Our target is the transcriptional regulator MraZ from an unclassified member of the Elusimicrobiota, possibly just one domain of it: MLFLGQYEHSLDGKNRLFLPAHFREKNKGPDFIMTQGLERCLFLFPASAWTSLSAKLDHLSLSNKVEERAFKRTLLAGACEAEVDPQGRILIPQLLLEYAQIRRDAVVLGVLHHVEIWARERWVPYQKKARSSFEKVAPQLEL
The starting binder is a helical minibinder of 83 residues: MSEEELIGMHLLGAVLRAMMAHGELTYDRFKIILLIILPEKLFLNMKEEGTKKLYEVAEKDPEGVVEEAKKILKEVKEEIKKQ

Here is the predicted structure of the unmutated complex.
């Protein structure tokens, strides 16, 4: 499944966040694996993409082996299962909310084979700085 | 090249340019980005030389990343067919 686009949602009082209908996988549980992402965002992988990521990790070879082990540990040890409830929401653990600095307003991004969740106040400036890159991609995505 | 692959190459370029705008991109960090974004079969079949070439393009000429990635994808697909 290919994840595309960006969607704004807010956490509810129980730290749950709606996922866009296009992003939900309905036939299997757990629906997603959530972990720390790059640049203080959250990564959200469907189970199949998580399996694929694990296979790629076995073939990752960085020049700095200390950083390689740290990356693998952070990605894997920080991972948790995120089931989509009947209303299409996921519960985000407090530690991950703190890592990503998400207090209420979030942006949910499709990034091909995974989803990213950003605090809205961090995503908006980030996107402005990278705007030319997204503008070049957007016309092709509408085809 | 499929429409999905083309979209993927442009999103890879956009991600790399965004990360360059927010900090220096090391070769190790570049390889992590490829691991996250690239399909499994493409990642596992990229040669180190091709990866280094793509990194050099991303570092020196971020606008050229998509075209270089397309060349590498074509080469990897030919190698997969020989398997």
């Amino acid at each position: 499944m290919l994840f595309l686009g960006q969607y704004e949602h807010s956490l509810d009082g129980k730290n749950r966040l709606f996922l866009p209908a296009h992003f939900r996988e309905k036939n299997k549980g757990p629906d997603f694996i959530m972990t720390q992402g790059l640049e203080r965002c959250l990564f959200l992988f469907p189970a199949s993409a998580w399996t694929s990521l694990s296979a790629k990790l076995d073939h990752l070879s960085l020049s700095n082996k200390v950083e390689e082990r740290a990356f693998k540990r952070t990605l894997l040890a920080g991972a948790c299962e995120a089931e989509v409830d009947p209303q299409g929401r996921i519960l985000i653990p407090q530690l991950l909310l703190e890592y990503a600095q998400i207090r209420r307003d979030a942006v949910v991004l499709g990034v091909l084979h995974h989803v990213e969740i950003w605090a809205r106040e961090r995503w908006v400036p980030y996107q402005k700085k990278a705007r030319s890159s997204f503008e070049k991609v957007a016309p092709q995505l509408e085809l | 090249m499929s429409e999905e692959e083309l979209i993927g190459m442009h999103l890879l370029g956009a991600v790399l340019r965004a990360m360059m705008a927010h900090g220096e991109l090391t070769y190790d960090r570049f390889k992590i980005i490829l691991l996250i974004i690239l399909p499994e079969k493409l990642f596992l079949n990229m040669k180190e030389e091709g990866t280094k070439k793509l990194y050099e393009v991303a570092e020196k000429d971020p606008e050229g990343v998509v075209e270089e990635a397309k060349k590498i994808l074509k080469e990897v697909k030919e190698e997969i067919k020989k398997q």

Let's look at the site first. On the target, one part is a helical stretch from about Trp123 to Gln140, with Lys129, Ser133 and Val137 along it, and the chain end at Leu141 and Glu142 just beyond. The other part is a greasy patch around Leu38, Phe43, Leu53, Leu57, Leu62 and Phe71, edged by polar and charged residues such as Glu39, Lys56, Ser63 and Glu67. In the starting design, the binder's helix 1 lies along the first part, while helices 2 and 3 cover the second.

Keep one thing in mind throughout: the structures are predicted, and the effect of each change is inferred from how a structure prediction model rates the interface, not from an experiment.

The opening round is E4V, near the start of helix 1, and the calculation sees essentially no difference. The running best stays as it is. The binder's Glu4 rests against the target's Leu2, and Val4 has no lasting contact at all. Shortening the side chain and removing its charge costs nothing visible, perhaps because that contact contributes little.

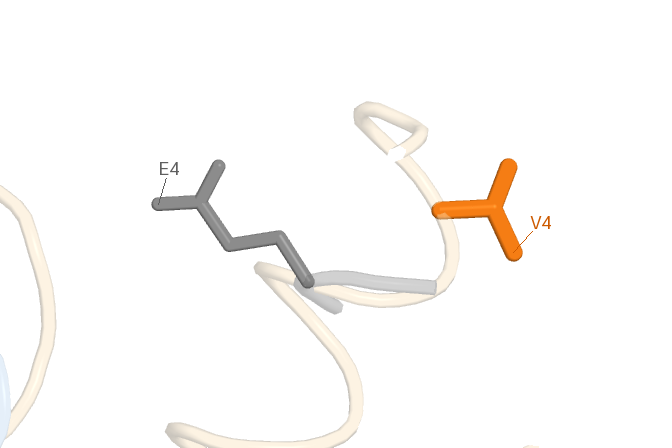
Close-up of E4V, with the old side chain gray and the new one orange, the old binder laid onto the new pose; no target residue is close enough to be drawn. Throughout, dashed lines are the polar contacts of just the one model drawn; the text counts only contacts that most of the models share.

Next comes L11M, in the middle of helix 1. This change is expected to be a stronger binder, so it is carried forward and becomes the running best. Leu11 sits against the target's Leu112 and Val137; Met11 keeps Leu112 and trades Val137 for Val111. Both side chains are greasy, and the longer, more flexible methionine may simply suit this greasy surface better.

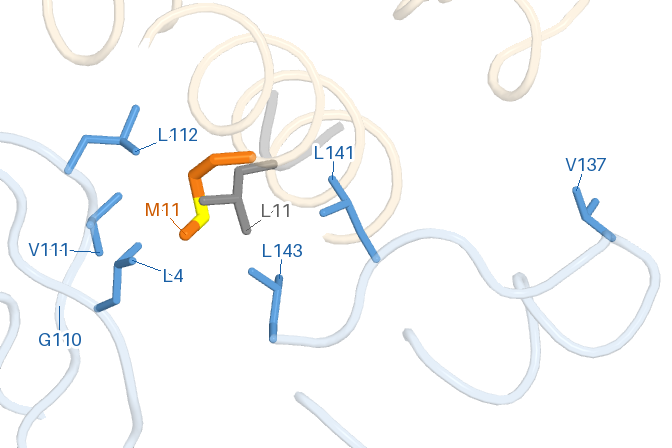
Close-up of L11M, with target residues including Val111, Leu112, Val137 and Leu141.

The third round is A21S, further along helix 1, and it underperforms the running best in silico. The binder's Ala21 lies lightly against the target's Lys129, Ala130 and Ser133, whereas Ser21 grazes only Glu39. The whole pose shifts, and Met11 loses Val111. Serine is only a little larger than alanine and more polar, so one possible reading is that this close spot has little room to spare.

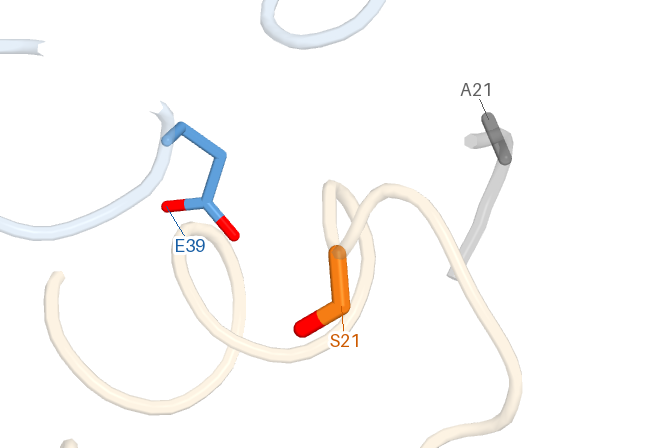
Close-up of A21S beside the target's Glu39, the old binder laid onto the new pose.

T51V, in helix 4, is also disfavored by the calculation, and the running best is kept. Here the contacts don't explain the result: neither Thr51 nor Val51 has a lasting contact with the target. The pose does shift, with His10 of the binder moving onto the target's Leu112 and His113 while Glu4 and Ile7 leave Leu2, but nothing in those contacts ties the shift to the lost hydroxyl group.

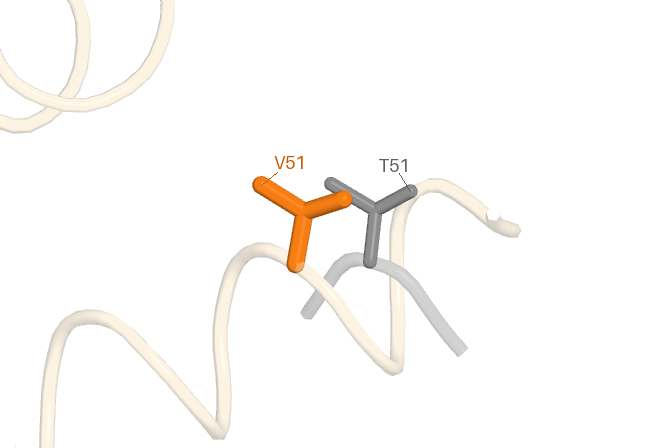
Close-up of T51V; no target residue is close enough to be drawn.

We return to position 21 with A21V, and it too is expected to be a weaker binder than the running best. Val21 does form a hydrogen bond from its backbone to the target's Lys129, yet the pose shifts much as it does with serine. Valine is greasy where serine is polar, and what the two share is being bigger than alanine, so size is the likelier problem.

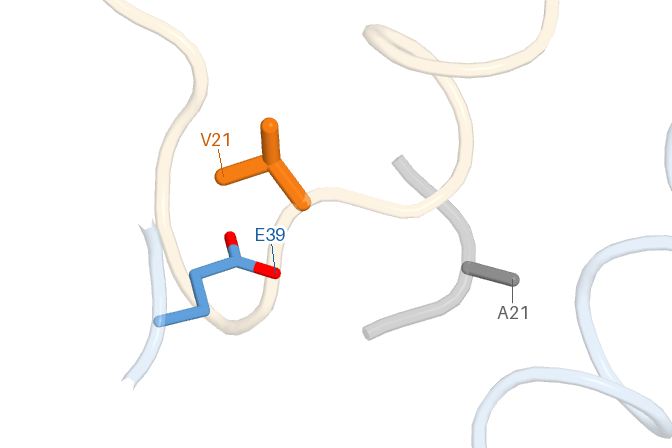
Close-up of A21V beside the target's Glu39, the old binder laid onto the new pose.

H22Y, the neighboring position on helix 1, underperforms as well, and the running best stands. His22 makes a side-chain hydrogen bond to the backbone of the target's Tyr126 and touches Lys129 and Ala130. Tyr22 turns up against Glu39 instead. The bulkier ring probably can't take the histidine's place among those helix residues.

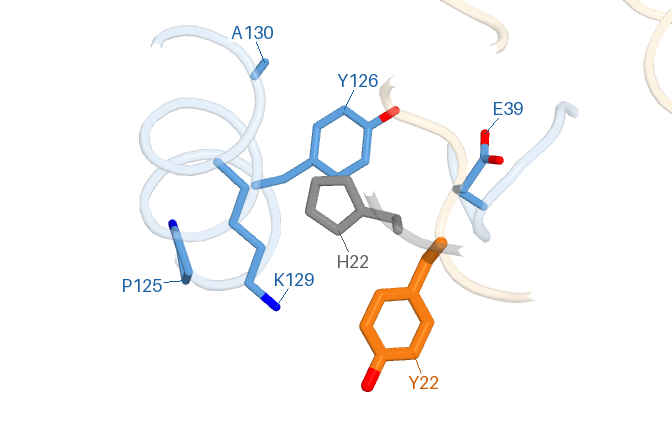
Close-up of H22Y, with Glu39, Tyr126, Lys129 and Ala130 of the target.

In E63A we move to helix 5, and the calculation again prefers the running best. Glu63 lies against the target's Val137. Ala63 is left with only a backbone hydrogen bond to Gln140, and the pose shifts. The likely loss is reach, since alanine's side chain is a mere stub.

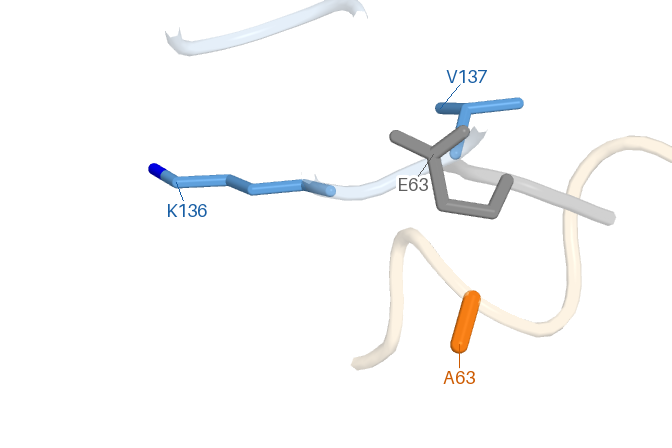
Close-up of E63A, with Lys136 and Val137 of the target.

Then R17E, on helix 1, which swaps a positive charge for a negative one. It outperforms the running best in silico and takes its place, so both L11M and R17E are now carried forward. Arg17 rests on the target's Phe134; Glu17 instead meets Trp118 and Tyr126. It also sits near Glu116, a like charge that ought to count against it, so the gain more plausibly comes from the new contacts. The pose shifts too: the binder's Glu5 now reaches Leu141 and the backbone of Glu142, while Met11 gives up Val111. That loss also appears in several weaker designs, so on its own it can't be what makes them weaker.

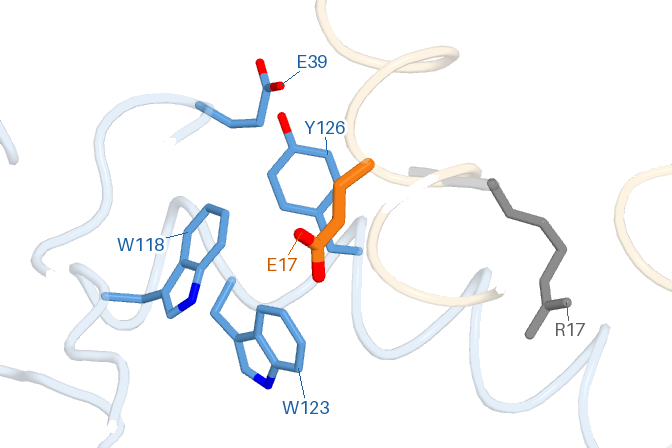
Close-up of R17E, with Glu39, Trp118, Trp123 and Tyr126 of the target, the old binder laid onto the new pose.

R29Y, on helix 2, is strongly disfavored by the calculation, and the running best holds. Arg29 forms a salt bridge with the target's Glu39. Tyr29 keeps a hydrogen bond to Glu39 and adds contact with Leu38, but it has no positive charge, which is the likeliest thing missed. Glu5 also loses its hold on Leu141 and Glu142.

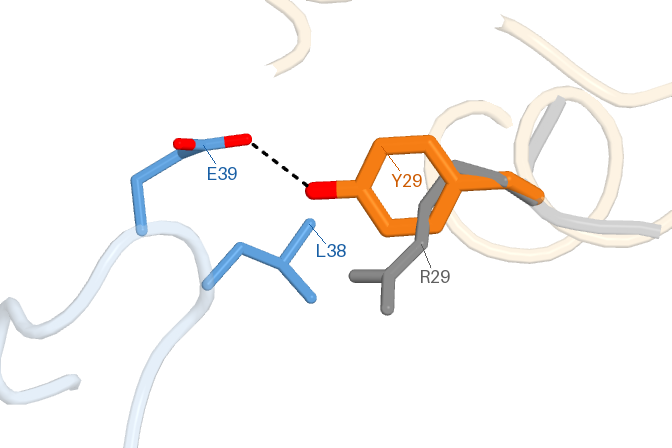
Close-up of R29Y, with Leu38 and Glu39 of the target.

Two positions along comes K31L, and it is expected to be a far weaker binder than the running best. Lys31 touches the target's Leu62 and makes a side-chain hydrogen bond to the backbone of Ser61. Leu31 still touches Leu62 but cannot make that hydrogen bond, which may be much of the cost. The contacts made by Glu5 disappear here as well.

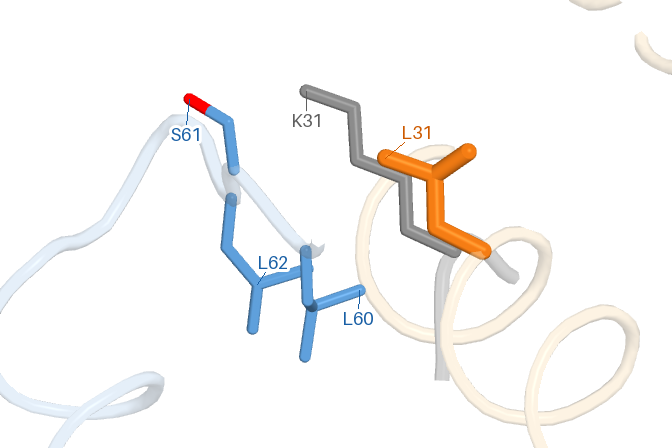
Close-up of K31L, with Leu60, Ser61 and Leu62 of the target.

F43A, on helix 3, falls well short of the running best in the calculation. Both Phe43 and Ala43 touch the target's Lys56, so the list of contacts at this position looks unchanged. What differs is the size of the side chain: alanine probably covers far less of the surface. The pose shifts, and helix 1 loses Glu5's contacts.

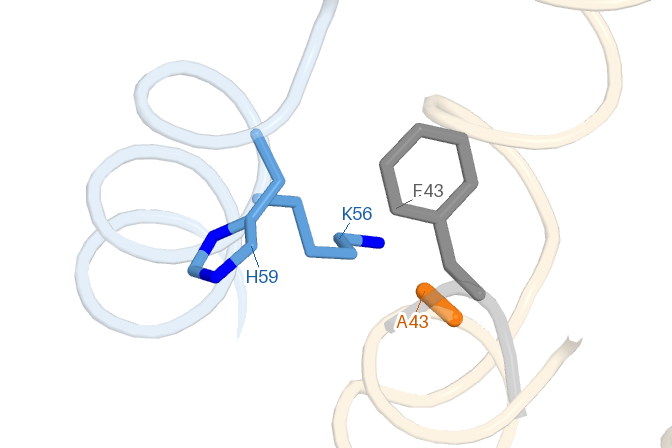
Close-up of F43A, with Lys56 and His59 of the target.

L6Y, near the start of helix 1, is disfavored too, though less severely, and the running best remains. On paper it gains: Leu6 touches the target's Leu112, while Tyr6 touches Leu4 and Leu112 and adds a hydrogen bond to the backbone of Gly110. The binder's His10 does lose Leu112. The contacts don't really explain this result, and it is a useful warning that more of them need not mean a better predicted binder.

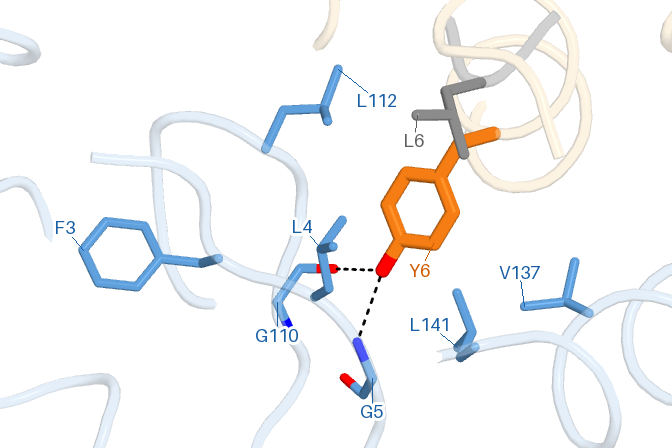
Close-up of L6Y, with Leu4, Gly110 and Leu112 among the target residues.

D28Y, on helix 2, is predicted to be a far weaker binder, and the running best is untouched. Asp28 makes hydrogen bonds to the target's Ser63 and to the backbone of Ser63 and Asn64, although it sits near the like-charged Glu67. Tyr28 reaches Leu62 and the backbone of Glu67 instead. Easing that charge clash evidently doesn't pay; the small, charged aspartate seems better suited to this polar loop.

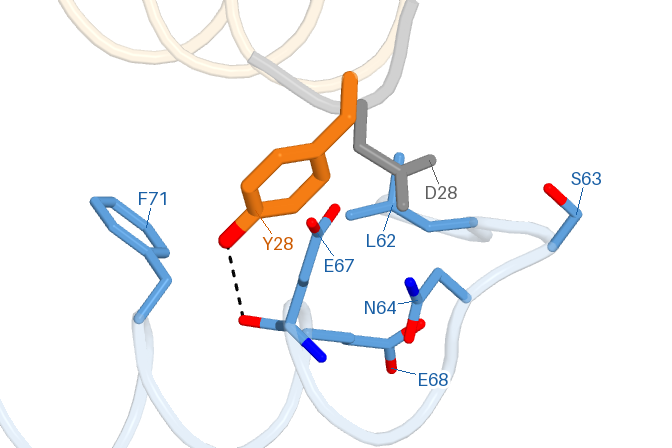
Close-up of D28Y, with Leu62, Ser63, Asn64 and Glu67 of the target.

With L16F, on helix 1, the calculation calls it even, and the running best is retained. Leu16 rests on the target's Lys129, and Phe16 adds Ser133. Meanwhile the binder's Glu63 lets go of Ser133, so one contact may roughly pay for the other.

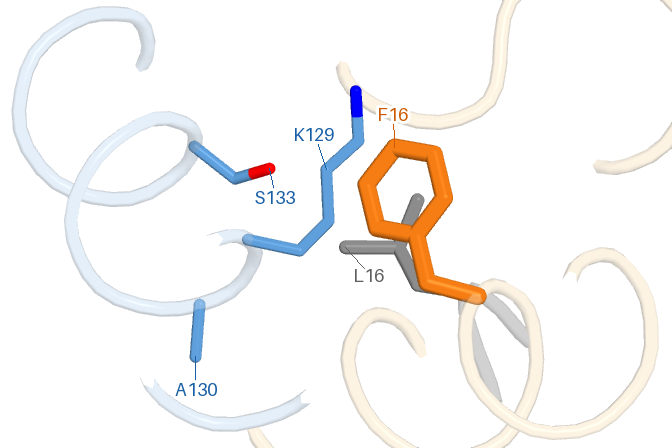
Close-up of L16F, with Lys129, Ala130 and Ser133 of the target.

Back at position 17, E17M scarcely competes: the calculation places it far below the running best. Met17 only grazes the target's Val111 and Glu116, so the contact with Trp118 and Tyr126 is gone, and Glu5 loses its grip on the chain end. Removing the like charge near Glu116 brings no visible benefit, which again suggests that the aromatic contacts matter more.

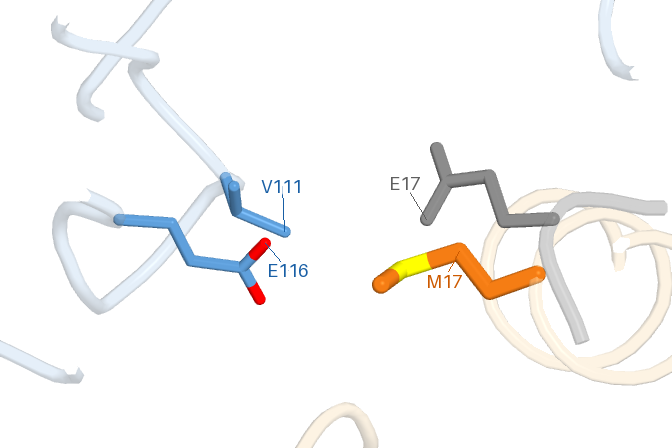
Close-up of E17M, with Val111 and Glu116 of the target, the old binder laid onto the new pose.

F43Q revisits helix 3, and it is heavily disfavored against the running best. Gln43, like Phe43, touches the target's Lys56. Glutamine is much longer than alanine, yet it fares badly too, so length alone doesn't seem to be enough; a need for a large, greasy ring is the simplest reading of the two results together.

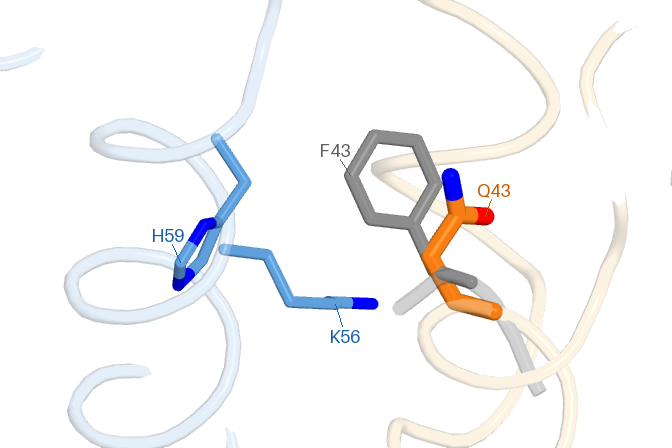
Close-up of F43Q, with Lys56 and His59 of the target.

E17G follows, and it is expected to be a much weaker binder, leaving the running best in place. Gly17 has no side chain to offer and makes no lasting contact, so the target's Trp118 and Tyr126 lose their partner once more. Glycine also tends to loosen a helix, which may add to the cost.

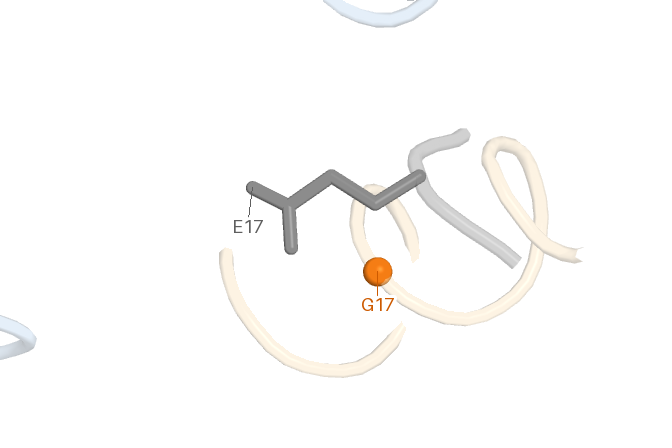
Close-up of E17G, the old binder laid onto the new pose; no target residue is close enough to be drawn.

That leaves the overall best as the design carrying L11M and R17E, predicted to be a far stronger binder than the starting one: MSEEELIGMHMLGAVLEAMMAHGELTYDRFKIILLIILPEKLFLNMKEEGTKKLYEVAEKDPEGVVEEAKKILKEVKEEIKKQ

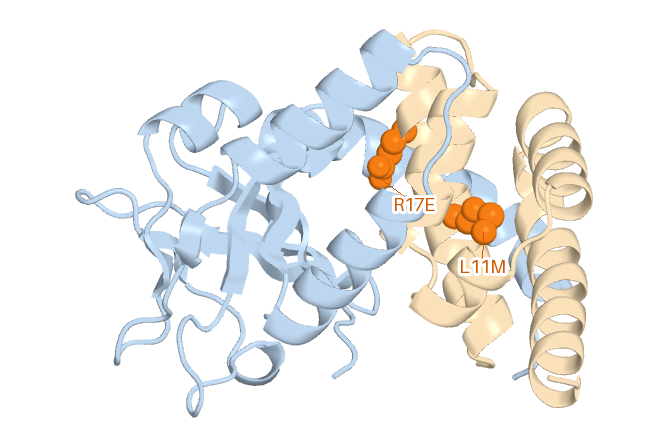
The whole final complex, with the target pale blue, the binder pale orange, and the side chains that differ from the start as orange spheres.

So what does this target want from a binder? The predictions favor a helix 2 that brings charge and polarity to the right spots: a positive Arg29 for the target's Glu39, Lys31 for the backbone at Ser61, and a compact, negative Asp28 for the loop at Ser63 and Asn64. Between them, the binder's Ile32, Leu35 and Ile36 supply greasy contact with the target's patch around Leu38, Phe43, Leu57 and Leu62, though no round tests them. On the binder's helix 3, position 43 calls for a large aromatic; a small or polar side chain there is predicted to cost a great deal.

Along helix 1, the predictions favor a flexible, greasy Met11 near the target's Val111 and Leu112, and Glu17 beside Trp118 and Tyr126, where arginine, methionine and glycine all fare worse. Position 21 wants to stay small, and His22 is preferred to tyrosine. Leu6 is better left alone, for reasons the contacts don't show, and the same goes for Thr51, which makes no lasting contact with the target. Glu63 on helix 5 is favored over alanine, while positions 4 and 16 tolerate the one change each has seen.

What to avoid, then, is trading a well-placed charged side chain for a greasy or aromatic one, adding bulk where the helix runs close to the target, and judging a change by its contacts alone. Many of these changes also shift the whole pose, so the effect of any single contact remains uncertain, and whether any of these designs really binds is still unknown.